# Side-chain swaps in a minibinder against ClpX

Target, the ATP-binding subunit ClpX of the Clp protease from Actinomycetota (possibly a single domain): MADVKEKPAIASCSFCRKPNSEVEKLVAGPGVFICDGCVTLAARVIADASTVSTSDSPVAPWDVEMSLDAVLATLGSVAAAGEQAERNLAIWVAKARSLGGTWSQIGQALGMARQSAWERFAAED

Starting binder, 87 residues: SEAARARRRIDRLDREAREVLRERPGISRAERREVRRQVRALKRLLAELEEPERQGREMPPGVMIMLLVAIAQNARDLQALLDRLAS

Co-folded model of the target and the binder:
């Protein structure tokens, strides 16, 4: 059966972690996603930005003052988003293989040795 | 709470902004509008951050981070503007 899939791996918003089923729209990147609610909030953040900022770099999230509890909750969110990106990376590697890509080419693209690329991804191939 | 901390910072900036605008009559109308716009923007972000607590809901960490980073960025920029206008 060519199209028998369990439910596809559920893509989730990389910002709020809501799954596709809980949002109106999920916009796809190559391994990251953003939902309509987070797009609306991000647009407001951009629109509210100062017109006189002279900073060379934005405020980093980890430089914001937070309680330990907030930091620990953030770890879980970051870990979940990272796991989603890694699953998608494996899919892209499998696509490269299906197009005739060698492990040497994949390693070079990822900045790692051929053997390292093979060890990381070949079990899923 | 993170919202309580953000509220204290924003209330302090609001007070400083009012003081600078009162004590510096040479500040242009355009500059006064920009200060007030930035204060309003911070208050809107704070309201977003506070809303789940009023409703008894938990905010997703990624949404909380987006709001906290936005507040921190805008607060830093407003502080720099106020420092320049007060000098």
């Amino acid at each position: 059966m060519a199209d028998v899939k369990e439910k596809p791996a559920i893509a989730s918003c990389s910002f709020c972690r809501k799954p596709n089923s809980e949002v109106e729209k999920l916009v796809a990147g190559p391994g990251v996603f953003i939902c309509d609610g987070c797009v609306t909030l991000a647009a407001r953040v951009i629109a509210d930005a100062s017109t006189v900022s002279t900073s060379d770099s934005p405020v980093a999230p980890w430089d914001v003052e937070m309680s330990l509890d907030a930091v620990l909750a953030t770890l879980g969110s970051v870990a979940a988003a990272g796991e989603q990106a890694e699953r998608n990376l494996a899919i892209w590697v499998a696509k490269a293989r299906s197009l005739g890509g060698t492990w040497s080419q994949i390693g070079q693209a990822l900045g790692m040795a051929r053997q390292s690329a093979w060890e990381r991804f070949a079990a899923e191939d | 709470s993170e919202a309580a901390r953000a509220r204290r910072r924003i209330d302090r900036l609001d007070r400083e902004a009012r003081e600078v605008l009162r004590e510096r009559p040479g500040i242009s109308r355009a500059e006064r509008r920009e200060v007030r716009r930035q204060v309003r923007a911070l208050k809107r972000l704070l309201a977003e951050l506070e809303e789940p607590e009023r409703q008894g809901r938990e905010m997703p960490p990624g949404v909380m981070i987006m709001l906290l980073v936005a507040i921190a960025q805008n607060a830093r920029d407003l502080q720099a503007l106020l420092d320049r206008l007060a000098s």

The binder's third helix lies across a mostly nonpolar target surface that includes Phe15, Cys16, Leu41, Val45, Val59, Pro61 and Val64. Its second helix faces target Arg44 and Asp48, and its first reaches target Glu65 and Ser67. All structures and outcomes here are computed by a model, and none has been measured in the laboratory.

Each variant is compared with the parent, the best design so far. Swaps are always in the binder, and ClpX residues are marked as the target's.

## E48D + A70P

Glu48, in helix 2, forms a salt bridge with target Arg44, and Ala70, in helix 3, rests on target Val45. The variant comes out ahead in the prediction and becomes the parent.

Asp48 keeps the bridge on a shorter side chain, and Pro70 still meets Val45. Binder Leu45 now touches target Val45 and Asp48, and binder Asn74 bonds to the target backbone, while binder Arg37 and Met64 lose contacts. Proline usually strains a helix, so a small repositioning may be involved, but the two swaps cannot be separated.

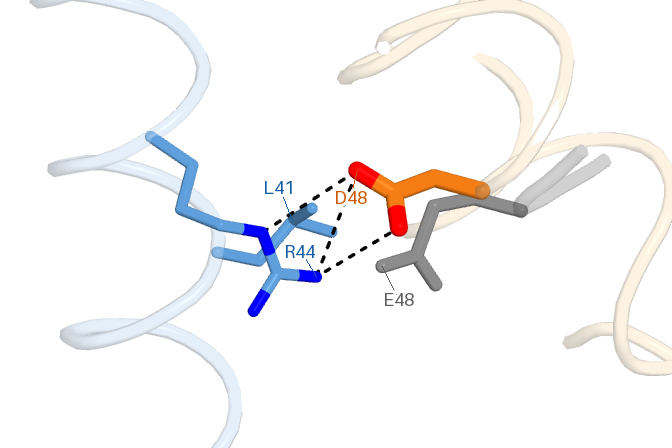
E48D beside target Leu41 and Arg44, with the old side chain in gray, the new one in orange and target residues in blue. The close-ups each come from a single predicted structure, whose polar contacts are dashed; the description keeps to bonds found in a majority of the models.

## R5A + G62F + I65M

Arg5 pairs with target Glu65. In helix 3, Gly62 only grazes target Phe15 and Ser77, while Ile65 sits against target Pro61 and Met66. Together the swaps are computed to be strongly unfavorable.

Ala5 gives up the salt bridge. Phe62 spreads over target Ser14, Phe15, Ser77, Val78 and Ala81, and Met65 adds target Val64. The extra contact does not rescue the variant, perhaps because a ring crowds a space suited to glycine, or because the lost charge pair matters.

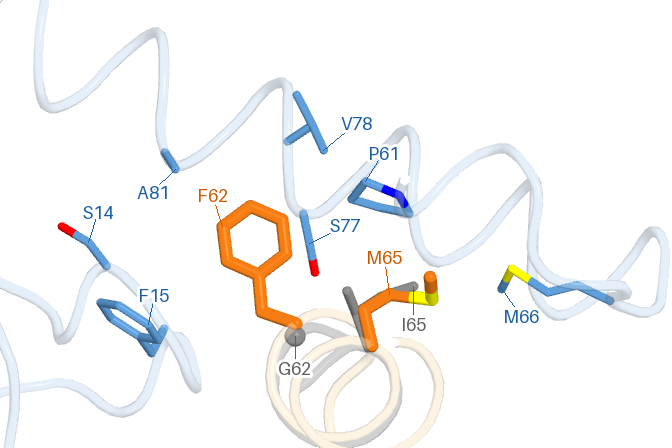
G62F and I65M among target Ser14, Phe15, Pro61, Met66, Ser77, Val78 and Ala81.

## V63P + Q73K

Val63, near the start of helix 3, touches target Cys16. Further along, Gln73 lies on target Val59 and hydrogen-bonds to its backbone. This pair falls far behind in the prediction.

The model cannot place the binder with confidence, so there are no new contacts to explain the drop, and neither swap can be blamed individually.

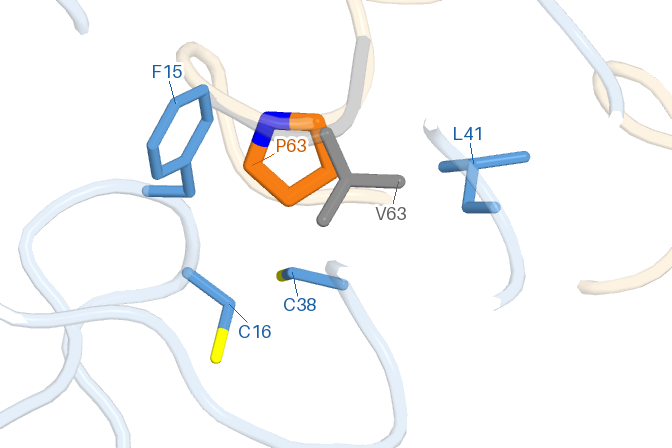
V63P, laid onto the parent's pose, near target Phe15, Cys16, Cys38 and Leu41.

## I65Y + M66L

Ile65 contacts target Pro61 and Met66, and binder Met66 nestles among target Phe15, Leu41 and Ala42. The prediction puts the variant well behind the parent.

Tyr65 trades target Met66 for Thr74, and Leu66 no longer reaches target Ala42. Binder Pro60, Pro61 and Val69 also lose contacts. A bulky ring next to a shorter, branched side chain probably unsettles the fit along the helix.

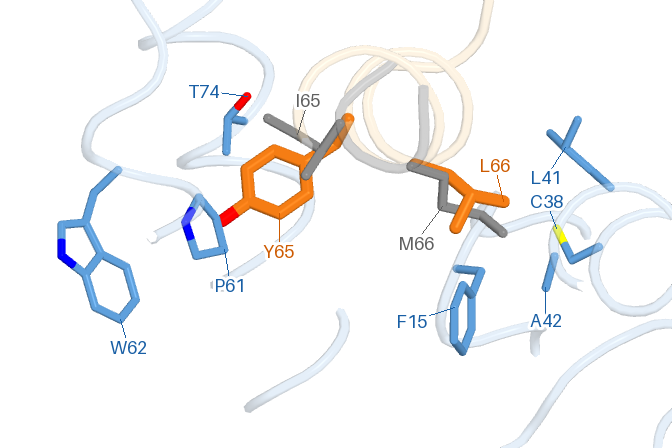
I65Y and M66L with target Phe15, Leu41, Ala42, Pro61 and Thr74.

## M66W + R76K

Met66 fills the patch at target Phe15, Leu41 and Ala42, while Arg76 hydrogen-bonds to the backbone of target Ser57. The computed effect is very unfavorable.

No reliable pose emerges. Tryptophan may be too wide for a spot that slender, flexible methionine fits, although lysine also offers fewer hydrogen-bond donors than arginine.

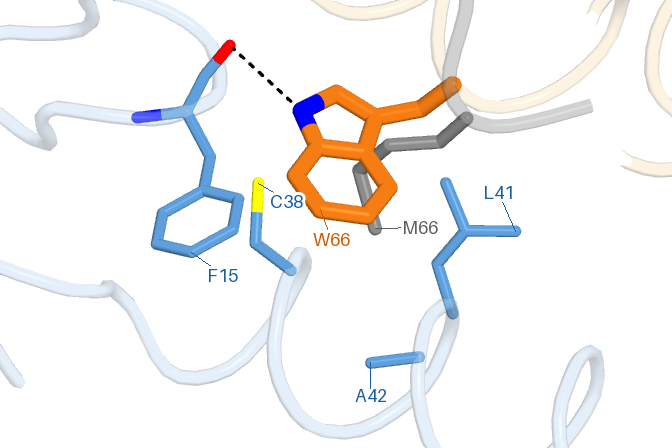
M66W facing target Phe15, Cys38, Leu41 and Ala42.

## R37W + A41L

In helix 2, Arg37 brushes target Thr51 and Ala41 sits on target Asp48. The variant comes out behind in the prediction.

Trp37 only skims target Asp48 and Thr51, and Leu41 meets the same aspartate as before. Binder Glu2 and Gln73 gain contacts, but binder Leu45 loses its packing and Asn74 a backbone bond. Nonpolar bulk seems a poor match for this polar edge.

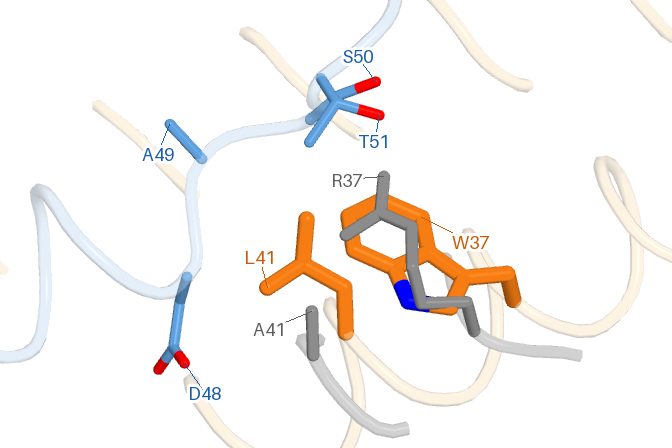
R37W and A41L beside target Asp48, Ala49, Ser50 and Thr51.

## P61F + L68W

Pro61 opens helix 3 against target Ala73, Thr74 and Ser77, and Leu68 touches target Val64. These swaps are computed to be highly unfavorable.

Phe61 retains only target Thr74, while Trp68 adds target Met66. Binder Glu2 loses its bonds to target Ser67, and binder Arg5 its salt bridge. The larger rings plausibly push helix 1 away from the target.

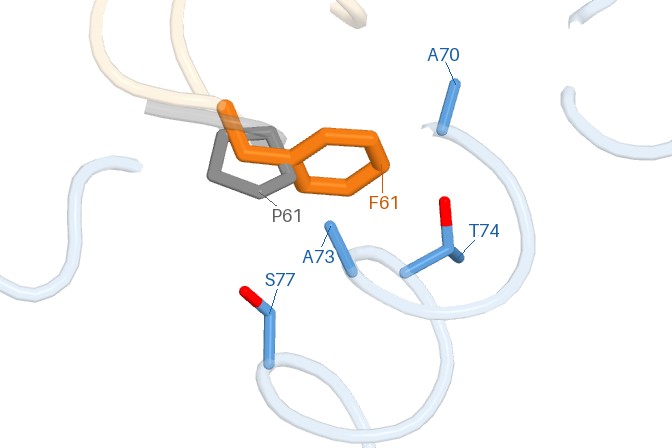
P61F against target Ala70, Ala73, Thr74 and Ser77.

## L67F + P70S

Leu67 and Pro70 cover target Leu41 and Val45, on neighboring turns of one target helix. In the prediction, the variant ends up far behind.

Its placement is too uncertain to read contacts from. Phenylalanine could crowd the leucine, and serine puts a hydroxyl against a nonpolar valine, but both explanations are conjecture.

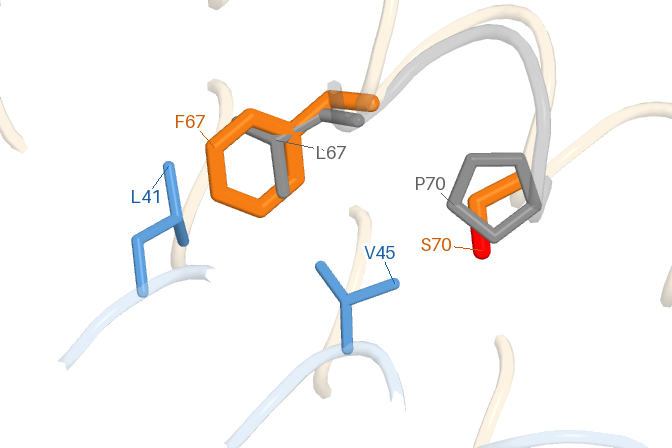
L67F and P70S, laid onto the parent's pose, with target Leu41 and Val45.

## V63P + L68M + N74Y

Val63 touches target Cys16, Leu68 touches target Val64, and Asn74 bonds to the backbone of target Asp48 and Ser50. The combination is computed to be favorable, and all three swaps pass into the new parent.

Pro63 and Met68 keep the same partners. Tyr74 bonds to the backbone of target Ala49 and leans on target Val52, which binder Gln38 now also reaches. Binder Arg44 gains a bond to target Thr51, while binder Ala41 and Leu45 lose their packing.

Tyrosine may help by offering the loop both a ring and a hydroxyl, though it is not tested alone. Proline at 63 is tolerated here despite the earlier result, consistent with its place in the first turn of a helix.

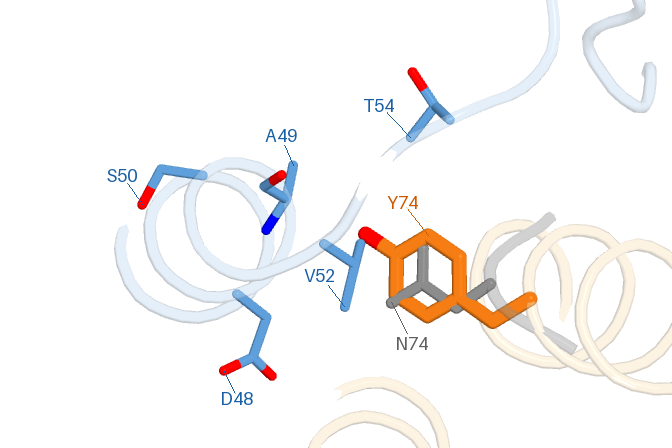
N74Y among target Asp48, Ala49, Ser50, Val52 and Thr54.

## V69E + R76Q

Val69 lies between target Val59 and Pro61, and Arg76 rests on target Ser57 and bonds to its backbone. The parent stays ahead of this variant in the prediction.

Glu69 loses target Val59. Gln76 keeps the backbone bond without the packing, and binder Asp77 loses a bond to target Ser55. A carboxylate on a nonpolar patch is a likely cost, as is the shorter reach at 76.

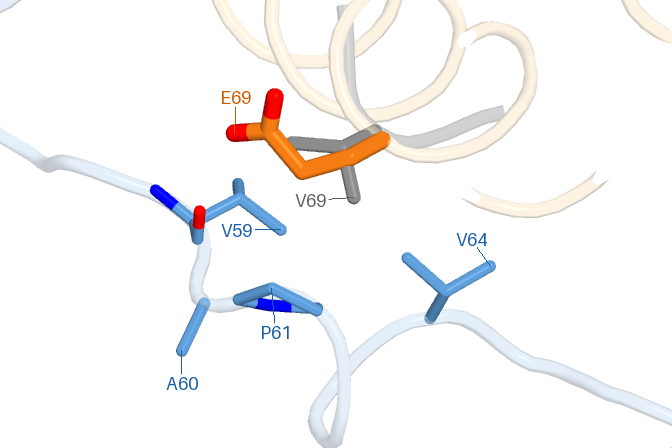
V69E beside target Val59, Ala60, Pro61 and Val64.

## E2L + Q38L + Y74D

Glu2 bonds to the side chain and backbone of target Ser67 and touches target Ala70. Gln38 and Tyr74 both contact target Val52, and the tyrosine also bonds to target Ala49. The computed result is unfavorable.

Leu2 barely reaches target Glu65, and neither Leu38 nor Asp74 holds a lasting contact. Binder Arg44, Ile65 and Gln73 lose interactions too. Leucine cannot replace glutamate's hydrogen bonds, nor aspartate the tyrosine ring, so the cost may be shared.

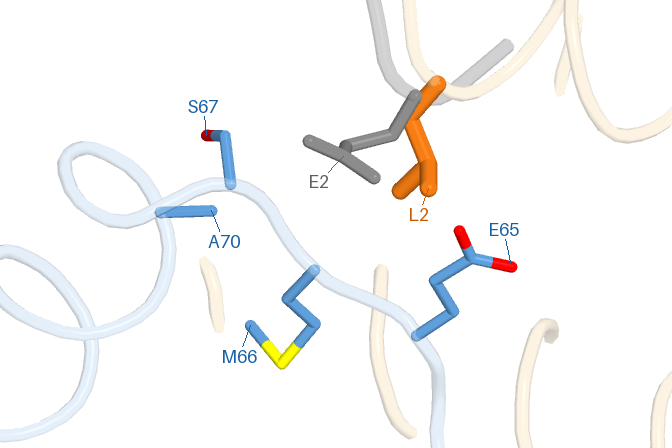
E2L near target Glu65, Met66, Ser67 and Ala70.

## Q38E + Q73N

Gln38 touches target Val52. Gln73 lies over target Pro58 and Val59, bonding to target Ser55 and the backbone of Ser57 and Val59. This variant also comes out behind in the prediction.

Glu38 hardly meets the target, and Asn73 keeps the packing but bonds only to Val59. Binder Asp77 releases target Ser55, and binder Arg44 releases target Thr51. Asparagine may be too short to span the loop, and a new negative charge may be unwelcome near a valine.

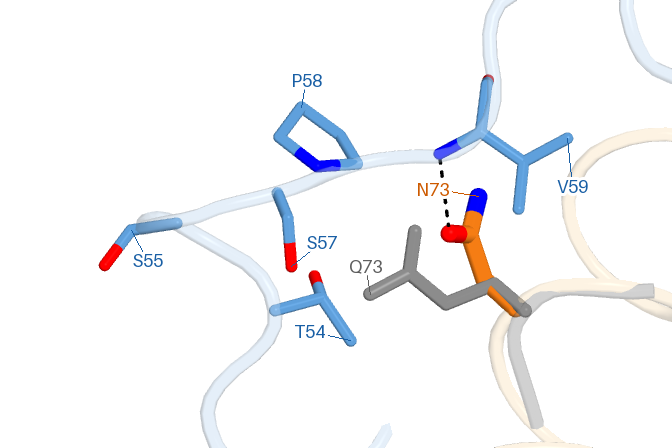
Q73N along target Thr54, Ser55, Ser57, Pro58 and Val59.

## G62A + P63I

Gly62 is only just in reach of target Phe15, and Pro63 sits on target Cys16. The swaps are computed to be sharply unfavorable.

Ala62 now presses on Phe15 and Ile63 extends to target Leu41, but binder Glu2 and Arg44 lose contacts far from the swaps. This end of the helix may have little spare room. Both variants that replace Gly62 fare poorly, although neither isolates it.

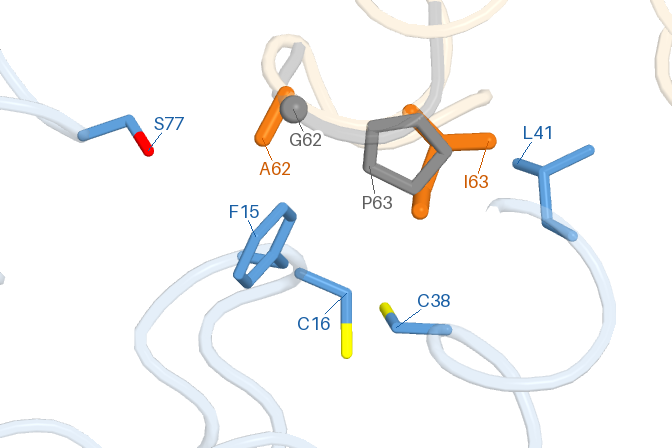
G62A and P63I with target Phe15, Cys16, Cys38, Leu41 and Ser77.

## R44H + I65G

Binder Arg44 forms a salt bridge with target Asp48 and bonds to target Thr51. Ile65 fits among target Pro61, Met66 and Thr74. The variant lands far behind in the prediction.

His44 hydrogen-bonds to target Arg44 and Asp48, but the salt bridge and the Thr51 bond are gone. Gly65 makes no stable contact. Glycine probably leaves a gap and weakens the helix, while mostly neutral histidine is a poor substitute for arginine's charge.

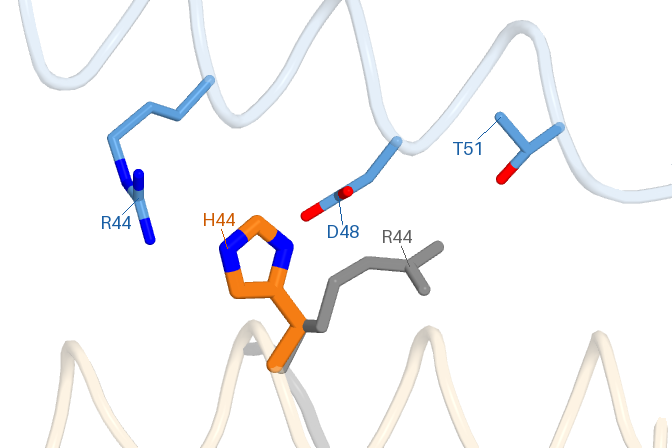
R44H facing target Arg44, Asp48 and Thr51.

## M59I + Q73K

Met59, in the loop before helix 3, has no persistent target contact. Gln73 bonds to target Ser55, Ser57 and Val59 and lies over target Pro58 and Val59. The pair comes out ahead in the prediction and is carried forward.

Ile59 also stays clear of the target. Lys73 keeps its stem on target Val59 while bonding to target Thr54 and the backbone of Ser55. Binder Asp77 gains target Thr54, and binder Ile65 loses target Met66.

Lysine's length may suit this loop, though Ile59 could contribute indirectly. Both swaps of the unsuccessful V63P + Q73K variant are now in the parent, so their effect appears to depend on the surrounding sequence.

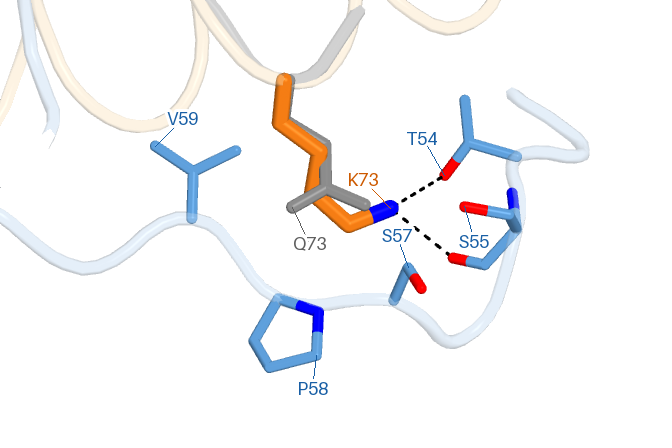
Q73K along target Thr54, Ser55, Ser57, Pro58 and Val59.

## R24H + R29E + E51A

Arg24 lies in a loop, and Arg29 and Glu51 in helix 2, none in regular contact with the target. The variant is about level in the prediction, and the parent is kept.

The replacements also stay off the interface, which probably explains why the changes in charge matter so little.

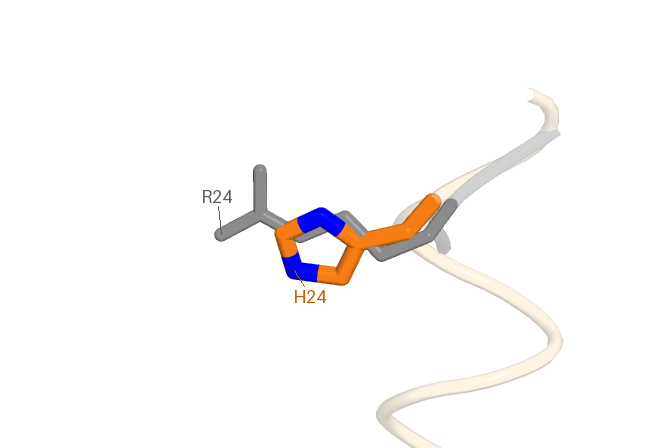
R24H, with no target residue close enough to be drawn.

## The resulting design

The best design carries E48D + M59I + V63P + L68M + A70P + Q73K + N74Y. It comes out far ahead of the start in the prediction, with a confidently modelled interface.

Its sequence: SEAARARRRIDRLDREAREVLRERPGISRAERREVRRQVRALKRLLADLEEPERQGREIPPGPMIMLMVPIAKYARDLQALLDRLAS

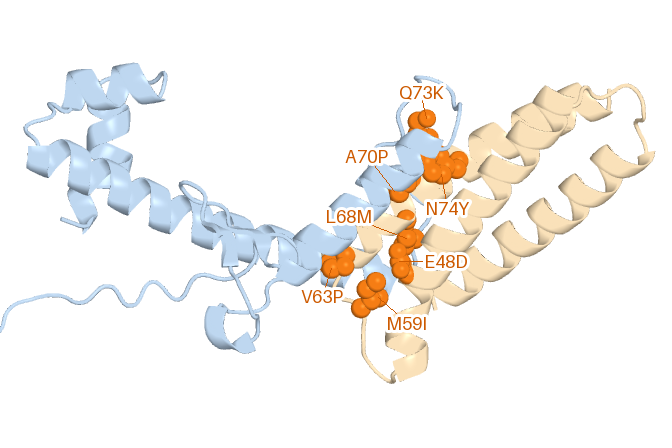
The final complex, with the target in pale blue, the binder in pale orange and side chains that differ from the start as orange spheres.

## What this target wants from a binder

The predictions favor a closely fitting nonpolar face on helix 3, though every swap is tested in company. Binder Pro61, Gly62 and Pro63 keep its start compact near target Phe15, Cys16 and Ser77. Flexible Met66 suits target Phe15, Leu41 and Ala42. Medium-sized nonpolar side chains at binder 65, 67, 68 and 69 cover target Leu41, Val59, Pro61 and Val64.

Along the target loop from Val52 to Val59, the predictions favor long side chains that both pack and hydrogen-bond, as in binder Gln38, Lys73, Tyr74 and Arg76, supported by binder Asp77. At the edges, they favor binder Arg44 opposite target Asp48, an acid at binder 48 opposite target Arg44, and binder Glu2 at target Ser67.

The changes to avoid, judging by the predictions, are aromatic rings at binder 61, 62 and 65 to 68, added bulk at 37 and 41, glycine at 65, a charge at 69, and shorter side chains facing the loop. Additional contacts alone do not reliably improve the computed outcome.